Stepwise changes to an antibody Fv against a bacterial DUF6916 protein

The antibody covered a face of the target, a bacterial DUF6916 domain-containing protein, built from strands and their flanking loops. Exposed hydrophobic side chains lay there alongside polar groups and backbone available for hydrogen bonding. No experiment stood behind the structures or binding outcomes described here; all were predictions.

Target sequence: MLEKVEKAMFEPHLGELFQLGSDDAALLQVKLVEVNSLGSKPQENELREPFSLVFKDEQEESLPQGIYALNHEKLGQLDIFLVPIGPAREDGFLYEAVFA

Starting antibody: VH: EVQLVESGGGLVQPGGSLRLSCAASGYSIIFYTTHWVRQAPGKGLEWVGMILPVSGLIRFNPNFKDRFTISADTSKNTAYLQMNSLRAEDTAVYYCATGNGQTTDFYYWGQGTLVTVSS VL: DIQMTQSPSSLSASVGDRVTITCKSSQSISRDETGVDYLAWYQQKPGKAPKLLIYWASMLASGVPSRFSGSGSGTDFTLTISSLQPEDFATYYCQQNYHMLYTFGQGTKVEIK

Predicted structure:
């Protein structure tokens, strides 16, 4: 879906706020808290260096896994698939988007 | 109802190849990681690898990377494990498994398919 | 790579007993931001596929009886069966999935006296 997206696009924005929404839902703010490499180089059938993004919200209830619109002032709008990966230690929930 | 059904197991000679299928029903495999796990007779569980079709991510246990490949055909809602250069130690029951949308841990499992590598 | 070591390899217990199984990882499997420990427990009966019991170290999976609980953090984890039932005769496996690489422990066989 986001075949042109690279890890390097997000690294400068670590710690920044993004807006997350769906077609019908109100916007929710999430913070980019991790940018992870999932491998050293693309395999033959991979489009890019595989990486993941971890976002943190401040909500007590988790969002279901699914496709969400992610918005950022400099990066614009991206459709991303998010998976919940656990409650944050203090407050909020974490979500992971995988790009390969 | 979510179901996973493995097929394609059987008897194969050392050095041979075999392709296993994991046919999923009750959900779309595009949005879920499909895992392959094997268990040799009388032994423990061993993770083989995974595919997440929506992103294209494939990961392997390093012990298998050069001999095994994983793929999916989302139009058939089926994942595949291609096993090449088979050895006697590859004899095992092979399972596929997936999460339930609340966790990526292996909530749904197939019944397994037996692969026997013997002369 | 992260190795998972279970103790004991096997045990025998009576119905009604409290049973404790331990699992130790060779390095921490806690995520810094969440404190979540990416540790799962599975039950496997002879001839059957495994069944998920516990995820994120302490979360009870859907449909699992409340006599099962998980605890621990970092590198040291415990599965507890508070009152052993006849249907709990099985082999139990821990598993880590930190950073999408998966390792099972060698298993613990629980036998009913």
């Amino acid at each position: 879906m986001l075949e042109k997206v690279e890890k390097a696009m997000f690294e400068p924005h670590l710690g920044e706020l993004f807006q997350l929404g769906s077609d019908d839902a109100a916007l929710l703010q999430v913070k980019l808290v991790e940018v992870n490499s999932l491998g050293s180089k693309p395999q033959e059938n991979e489009l890019r260096e595989p990486f993941s993004l971890v976002f943190k919200d401040e909500q007590e209830e988790s969002l279901p896994q699914g496709i969400y619109a992610l918005n950022h002032e400099k990066l614009g709008q991206l459709d991303i698939f998010l998976v919940p990966i656990g409650p944050a230690r203090e407050d909020g929930f974490l979500y992971e988007a995988v790009f390969a | 109802e979510v179901q996973l059904v493995e097929s394609g197991g059987g008897l194969v000679q050392p050095g041979g190849s075999l392709r296993l299928s994991c046919a999923a029903s009750g959900y779309s495999i595009i949005f879920y990681t499909t895992h392959w796990v094997r268990q040799a007779p009388g032994k423990g569980l061993e993770w083989v690898g995974m595919i997440l079709p929506v992103s294209g991510l494939i990961r392997f246990n390093p012990n298998f990377k050069d001999r095994f490949t994983i793929s999916a055909d989302t139009s058939k809602n089926t994942a595949y494990l291609q096993m090449n250069s088979l050895r006697a130690e590859d004899t095992a029951v092979y399972y596929c498994a997936t999460g339930n949308g609340q966790t990526t841990d292996f909530y749904y499992w197939g019944q397994g398919t037996l692969v026997t590598v013997s002369s | 790579d992260i190795q998972m070591t279970q103790s004991p390899s096997s045990l025998s217990a009576s119905v009604g007993d409290r049973v404790t199984i331990t699992c130790k990882s060779s390095q921490s499997i806690s995520r810094d931001e969440t404190g979540v420990d990416y540790l799962a427990w599975y039950q496997q009966k002879p001839g059957k596929a495994p069944k998920l019991l516990i995820y994120w170290a302490s979360m009870l999976a859907s449909g699992v009886p409340s006599r099962f609980s998980g605890s621990g953090s970092g590198t040291d984890f415990t599965l507890t069966i508070s009152s052993l039932q006849p249907e709990d005769f099985a082999t139990y496996y821990c598993q880590q999935n930190y950073h999408m690489l998966y390792t099972f422990g060698q298993g613990t066989k629980v036998e009913i006296k």

Antibody residues are marked heavy or light and numbered sequentially along each chain. Initially, the heavy chain met target Leu38, Gln65, Phe81 and Val98, while the light chain lay along target Ile85 to Arg89 and formed a salt bridge from light Arg31 to target Glu34.

Step 1 was light Thr34→Val in CDR-L1. The threonine touched target Leu94 and shared a backbone hydrogen bond with target Arg89. With valine, the modelled complex seemed about as tightly bound, and the change was dropped. Valine kept both partners and added target Ile85, apparently too little to matter.

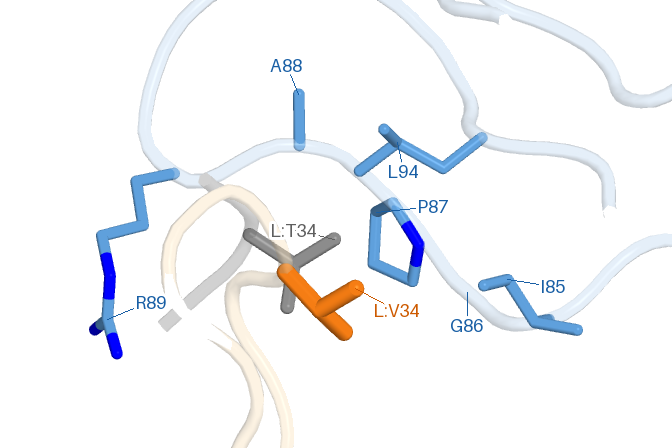
Light Thr34→Val, with the old side chain gray, the new one orange, and target residues including Ile85, Arg89 and Leu94 blue. Throughout, dashed lines are the polar contacts of just the one model drawn; the discussion ignores those that don't recur across predictions.

Step 2, light Tyr38→Lys, replaced a ring that rested on target Ile85 and hydrogen-bonded to its backbone. The predicted verdict was inconsequential, so tyrosine stayed. Lysine still touched that residue, and light Trp56 took over the hydrogen bond, which may have compensated.

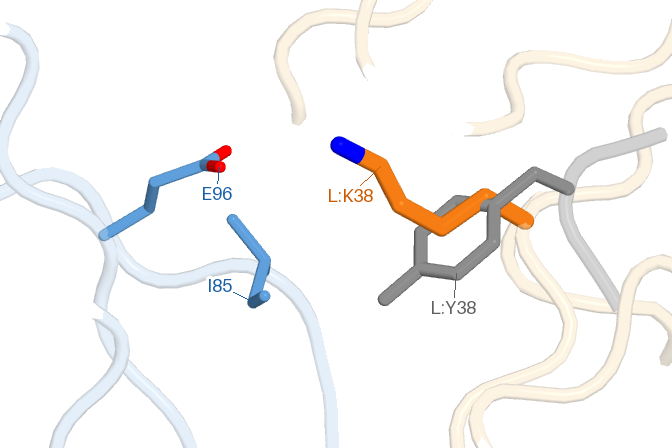
Light Tyr38→Lys beside target Ile85 and Glu96.

Step 3 was heavy Ser55→Tyr in CDR-H2, where serine sat against target Val98. Computed against the working design, the outcome was strongly negative for binding, and serine stayed. The variant could not be placed reliably; perhaps the site lacked room for a ring.

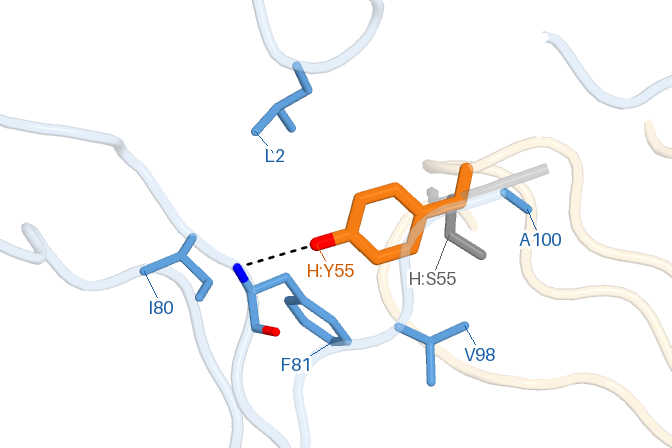
Heavy Ser55→Tyr with target Phe81, Val98 and Ala100.

Step 4, heavy Gly101→Asp, altered a CDR-H3 residue that grazed target Gln65 and Pro84. Predicted affinity fell, and the change was discarded. Aspartate only brushed those residues and target Pro64, so it probably brought a charge to the interface without a partner.

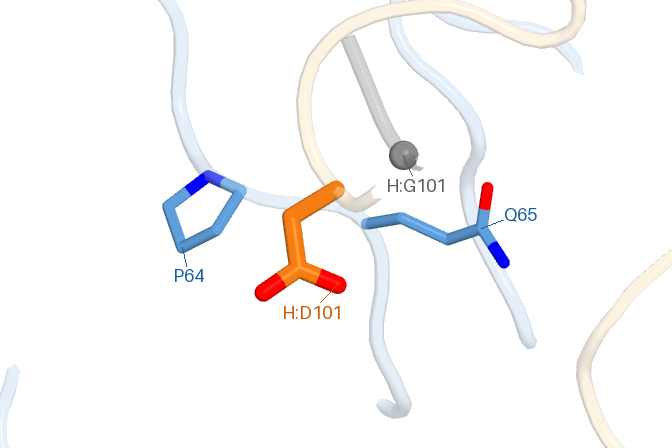
Heavy Gly101→Asp near target Pro64 and Gln65.

Step 5 was heavy Phe31→Leu in CDR-H1. The phenylalanine lay against target Ile67 and Phe81, its backbone hydrogen-bonded to target Gln65. The predicted outcome for target engagement was essentially no change, and phenylalanine stayed. Leucine made the same contacts, suggesting that a smaller hydrophobic group sufficed in this setting.

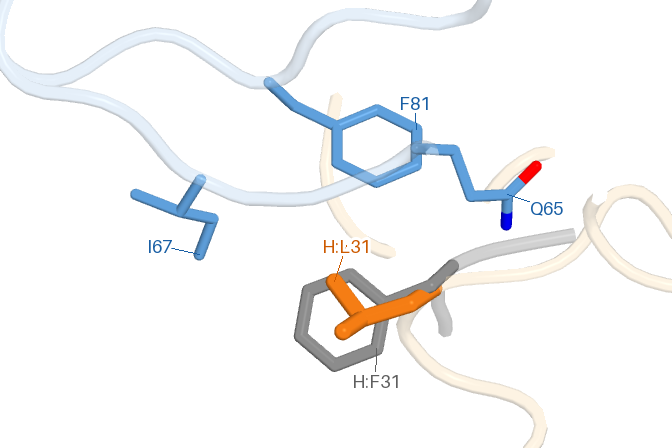
Heavy Phe31→Leu with target Gln65, Ile67 and Phe81.

Step 6, heavy Gly101→Tyr, returned to the glycine skimming target Gln65 and Pro84. When tyrosine was introduced, predicted binding declined sharply, so glycine stayed. The ring reached target Val83, but heavy Tyr32 lost target Gln65, light Val36 lost target Gly86, and light Trp56 lost target Phe93. Its bulk likely displaced both chains.

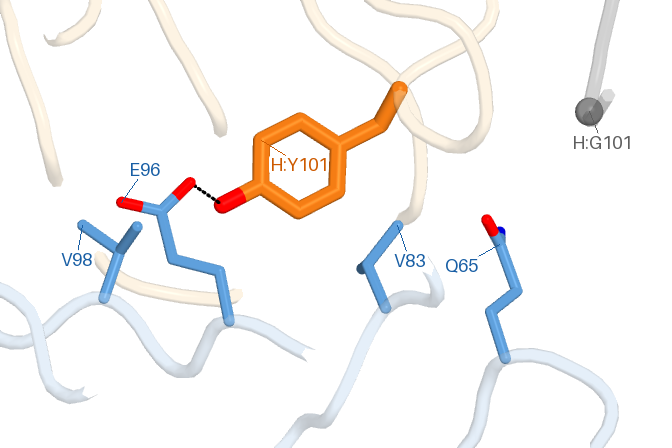
Heavy Gly101→Tyr near target Gln65, Val83, Glu96 and Val98, with the old binder laid onto the new pose.

Step 7 was heavy Leu57→Phe in CDR-H2, where leucine contacted target Leu38, Val98 and Ala100. With phenylalanine, the modelled complex seemed more tightly bound, and this became the working design. The ring kept those contacts and reached target Pro50, probably covering the hydrophobic patch more fully.

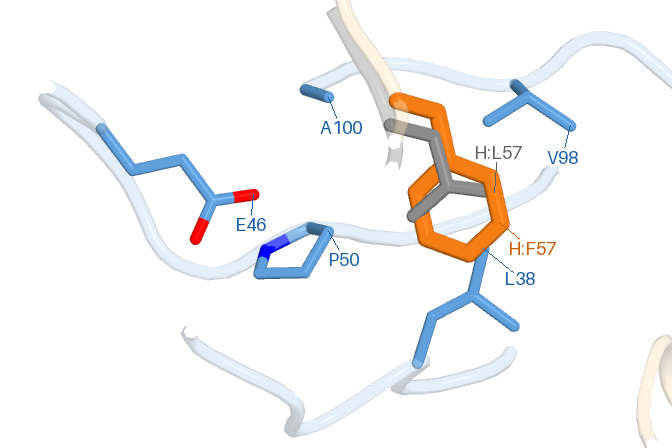
Heavy Leu57→Phe among target Leu38, Pro50, Val98 and Ala100.

Step 8 combined heavy Phe31→Leu/heavy Arg59→Asn. The phenylalanine met target Gln65, Ile67 and Phe81; the arginine hydrogen-bonded to the backbone of target Leu38. The computed verdict was inconsequential, and neither change was kept. Leucine preserved the contacts while asparagine made no lasting one, hinting that the arginine's bond was dispensable here.

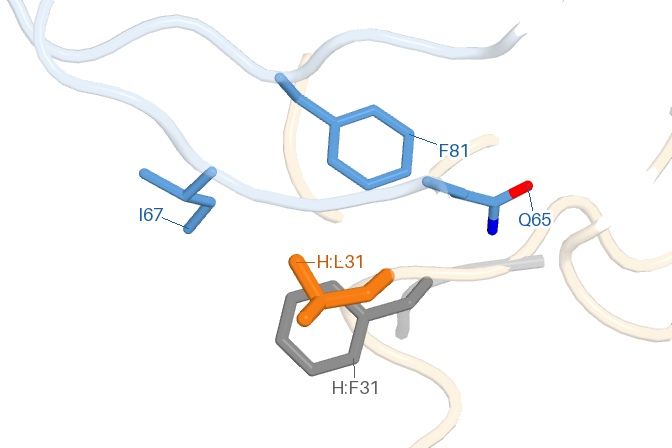
Heavy Phe31→Leu beside target Gln65, Ile67 and Phe81.

Step 9 paired heavy Phe31→His/light Thr34→Asp. The phenylalanine had the same partners as before, and the threonine now touched target Pro87, Ala88, Arg89 and Leu94. Computed against the working design, the pair was strongly negative for binding and was dropped. Histidine retained the contacts and aspartate gained a salt bridge to target Lys56, but light Asp32 and Tyr38 lost their hydrogen bonds to target Arg89 and Ile85, respectively. Added polarity near hydrophobic surface may have been costly, though neither change could be blamed alone.

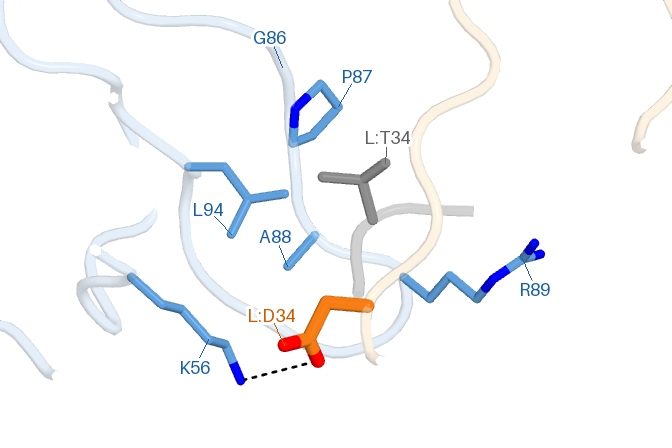
Light Thr34→Asp with target Lys56, Ala88, Arg89 and Leu94.

Step 10, light Thr34→Ile, replaced that same threonine beside target Pro87 to Arg89 and Leu94. Predicted affinity rose, and the change was carried forward. Isoleucine held target Leu94 and Arg89, while the backbones of light Arg31 and Gly35 gained hydrogen bonds to target Arg89 and Pro87, respectively. Some neighbouring packing was lost. Since valine had made little difference earlier, isoleucine's extra carbon may have helped reseat the loop.

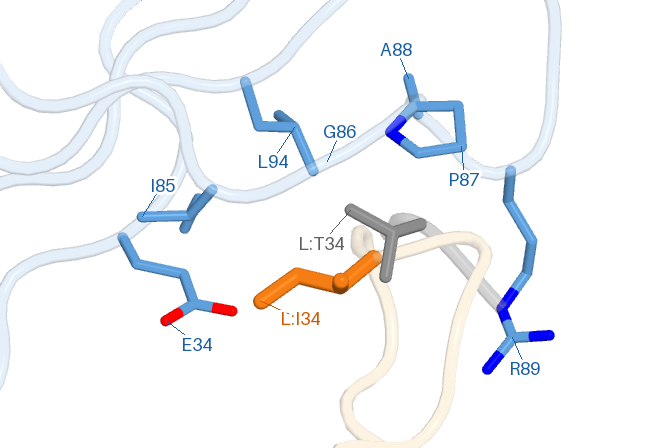
Light Thr34→Ile near target Pro87, Arg89 and Leu94.

Step 11 was light Val36→Tyr/light His99→Asn. The valine rested on target Pro87, and the CDR-L3 histidine on target Asn36. The predicted outcome for engagement was a large loss, and both were discarded. No dependable pose emerged to show why.

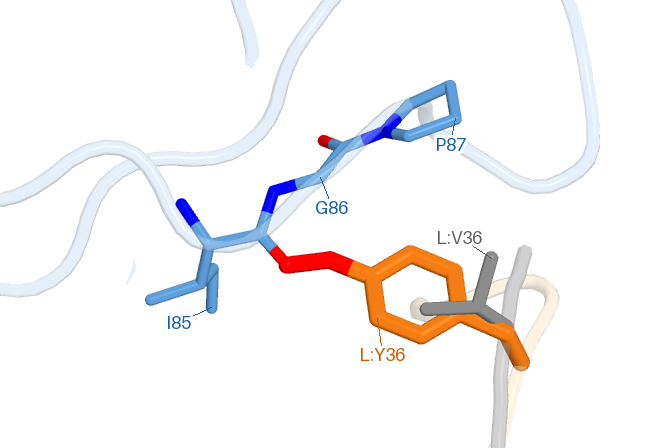
Light Val36→Tyr with target Ile85, Gly86 and Pro87.

Step 12 repeated light Tyr38→Lys, with tyrosine still touching target Ile85 and bonding to its backbone. When lysine entered this working design, predicted binding declined steeply, so tyrosine stayed. Lysine and light Trp56 both touched target Ile85, but unlike in step 2, neither replaced the hydrogen bond. That gap, plus a lost backbone bond between light Glu33 and target Arg89, may explain the difference.

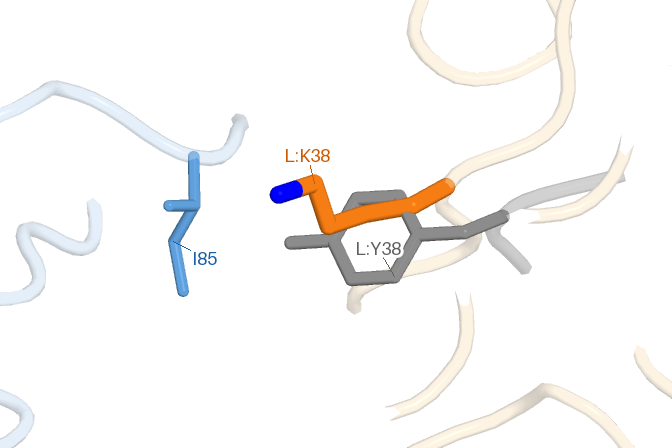
Light Tyr38→Lys beside target Ile85.

Step 13 revisited heavy Phe31→Leu, where phenylalanine now contacted target Phe81 and Gln65. With leucine, the modelled complex seemed far more loosely bound, and the change was rejected. Leucine kept both partners and added target Ile67, and other residues gained contacts too, so the contacts did not explain the result.

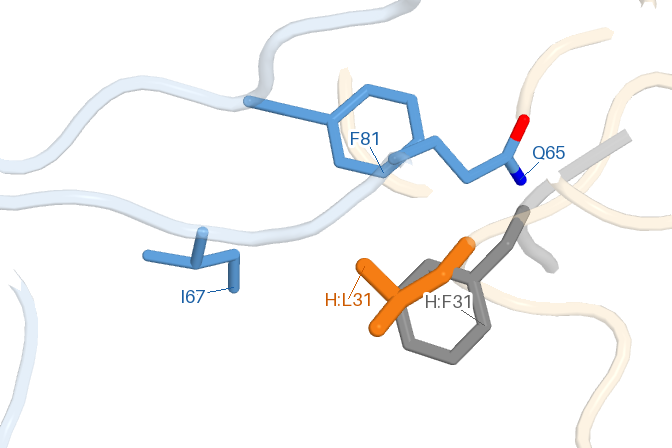
Heavy Phe31→Leu near target Gln65, Ile67 and Phe81.

Step 14 made light Val36→Tyr alone, at the contact with target Pro87. The predicted verdict was severely detrimental, and valine stayed. Again the pose was uncertain. This change could by itself account for step 11, possibly because the ring crowded the target loop.

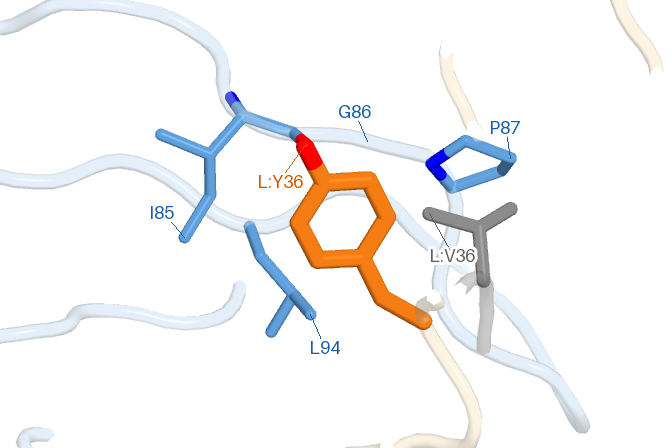
Light Val36→Tyr near target Ile85, Gly86, Pro87 and Leu94.

Step 15 combined heavy Val54→Ile/light Glu33→Tyr. The valine touched target Phe81; the glutamate touched target Val33 and shared a backbone hydrogen bond with target Arg89. Computed against the working design, the outcome was positive for binding, and both were kept. Those contacts survived, tyrosine added target Leu94, and heavy Leu52 and Ser55 settled against target Val98, although light Ile34 lost its bond to target Arg89. Broader hydrophobic coverage probably helped, but the credit could not be divided.

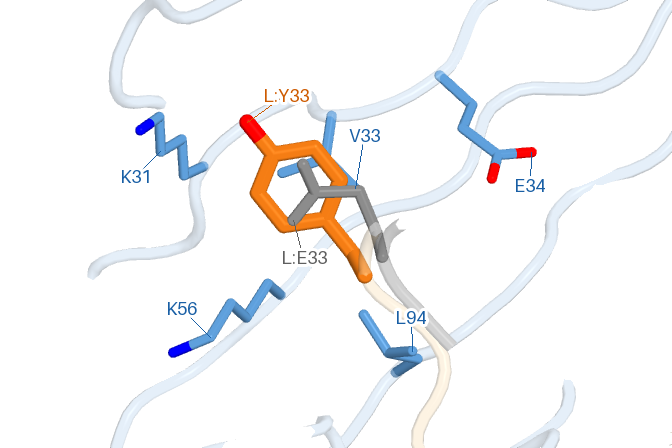
Light Glu33→Tyr with target Val33, Glu34, Lys56 and Leu94.

Step 16 was light Asp32→Glu, at a residue whose backbone hydrogen-bonded to target Arg89. Predicted affinity stayed about level, and aspartate remained. Glutamate made the same bond, which presumably depended little on side-chain length.

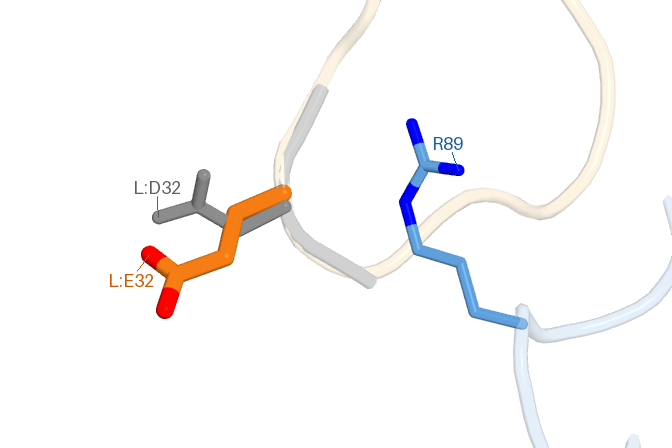
Light Asp32→Glu beside target Arg89.

Step 17, light Ile34→Leu, altered a side chain lying against target Leu94. The predicted outcome for engagement was a loss, so isoleucine stayed. Leucine kept that contact and formed a backbone bond with target Arg89, while heavy Leu52 lost target Val98. Because the two side chains are isomers, their branching probably mattered.

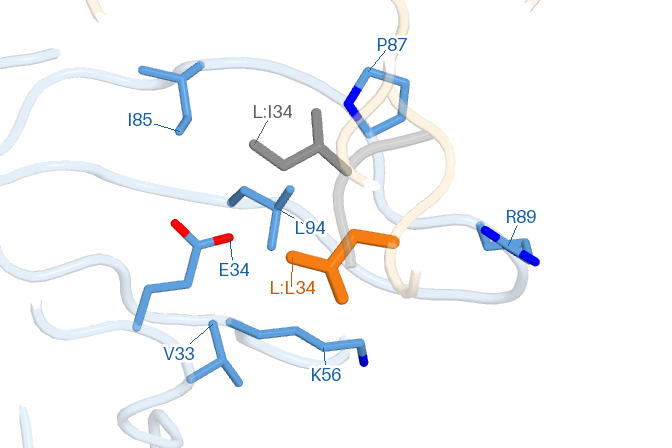
Light Ile34→Leu among target Ile85, Pro87, Arg89 and Leu94.

The best design came from step 15 and carried heavy Val54→Ile/heavy Leu57→Phe/light Glu33→Tyr/light Thr34→Ile. It was predicted to bind far better than the starting antibody, with a confidently modelled interface.

Final antibody: VH: EVQLVESGGGLVQPGGSLRLSCAASGYSIIFYTTHWVRQAPGKGLEWVGMILPISGFIRFNPNFKDRFTISADTSKNTAYLQMNSLRAEDTAVYYCATGNGQTTDFYYWGQGTLVTVSS VL: DIQMTQSPSSLSASVGDRVTITCKSSQSISRDYIGVDYLAWYQQKPGKAPKLLIYWASMLASGVPSRFSGSGSGTDFTLTISSLQPEDFATYYCQQNYHMLYTFGQGTKVEIK

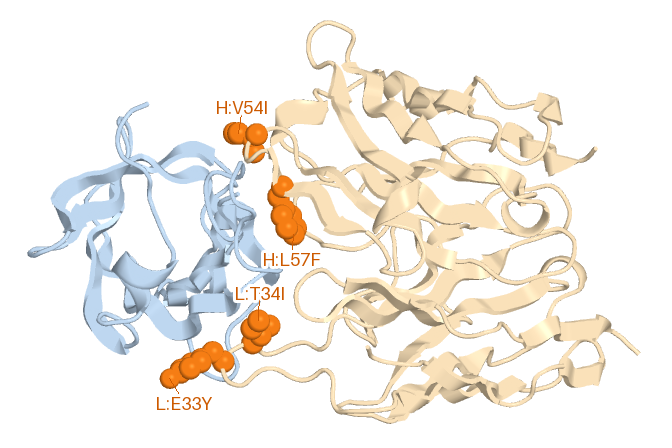
The whole final complex, with the target pale blue, the binder pale orange, and side chains that differ from the start as orange spheres.

Overall, the predictions favored modestly enlarging existing hydrophobic contacts. On the heavy chain, that meant phenylalanine at 57 over target Leu38, Pro50, Val98 and Ala100. Target Phe81 was covered by heavy Ile54, tested only in a pair, and heavy Phe31, where leucine was tolerated early but not later. On the light chain, they favored isoleucine at 34 and, as the other half of that pair, tyrosine at 33, both against target Leu94. They also favored keeping the CDR-L1 backbone bonds to target Pro87 and Arg89, and the bond from light Tyr38 to target Ile85.

The predictions disfavored tyrosine in place of the small heavy Ser55, heavy Gly101 or light Val36, aspartate at heavy 101, and leucine at light 34. Lysine at light 38, like leucine at heavy 31, became costly only after other changes had accumulated, so a neutral result in one working design was no guarantee for the next.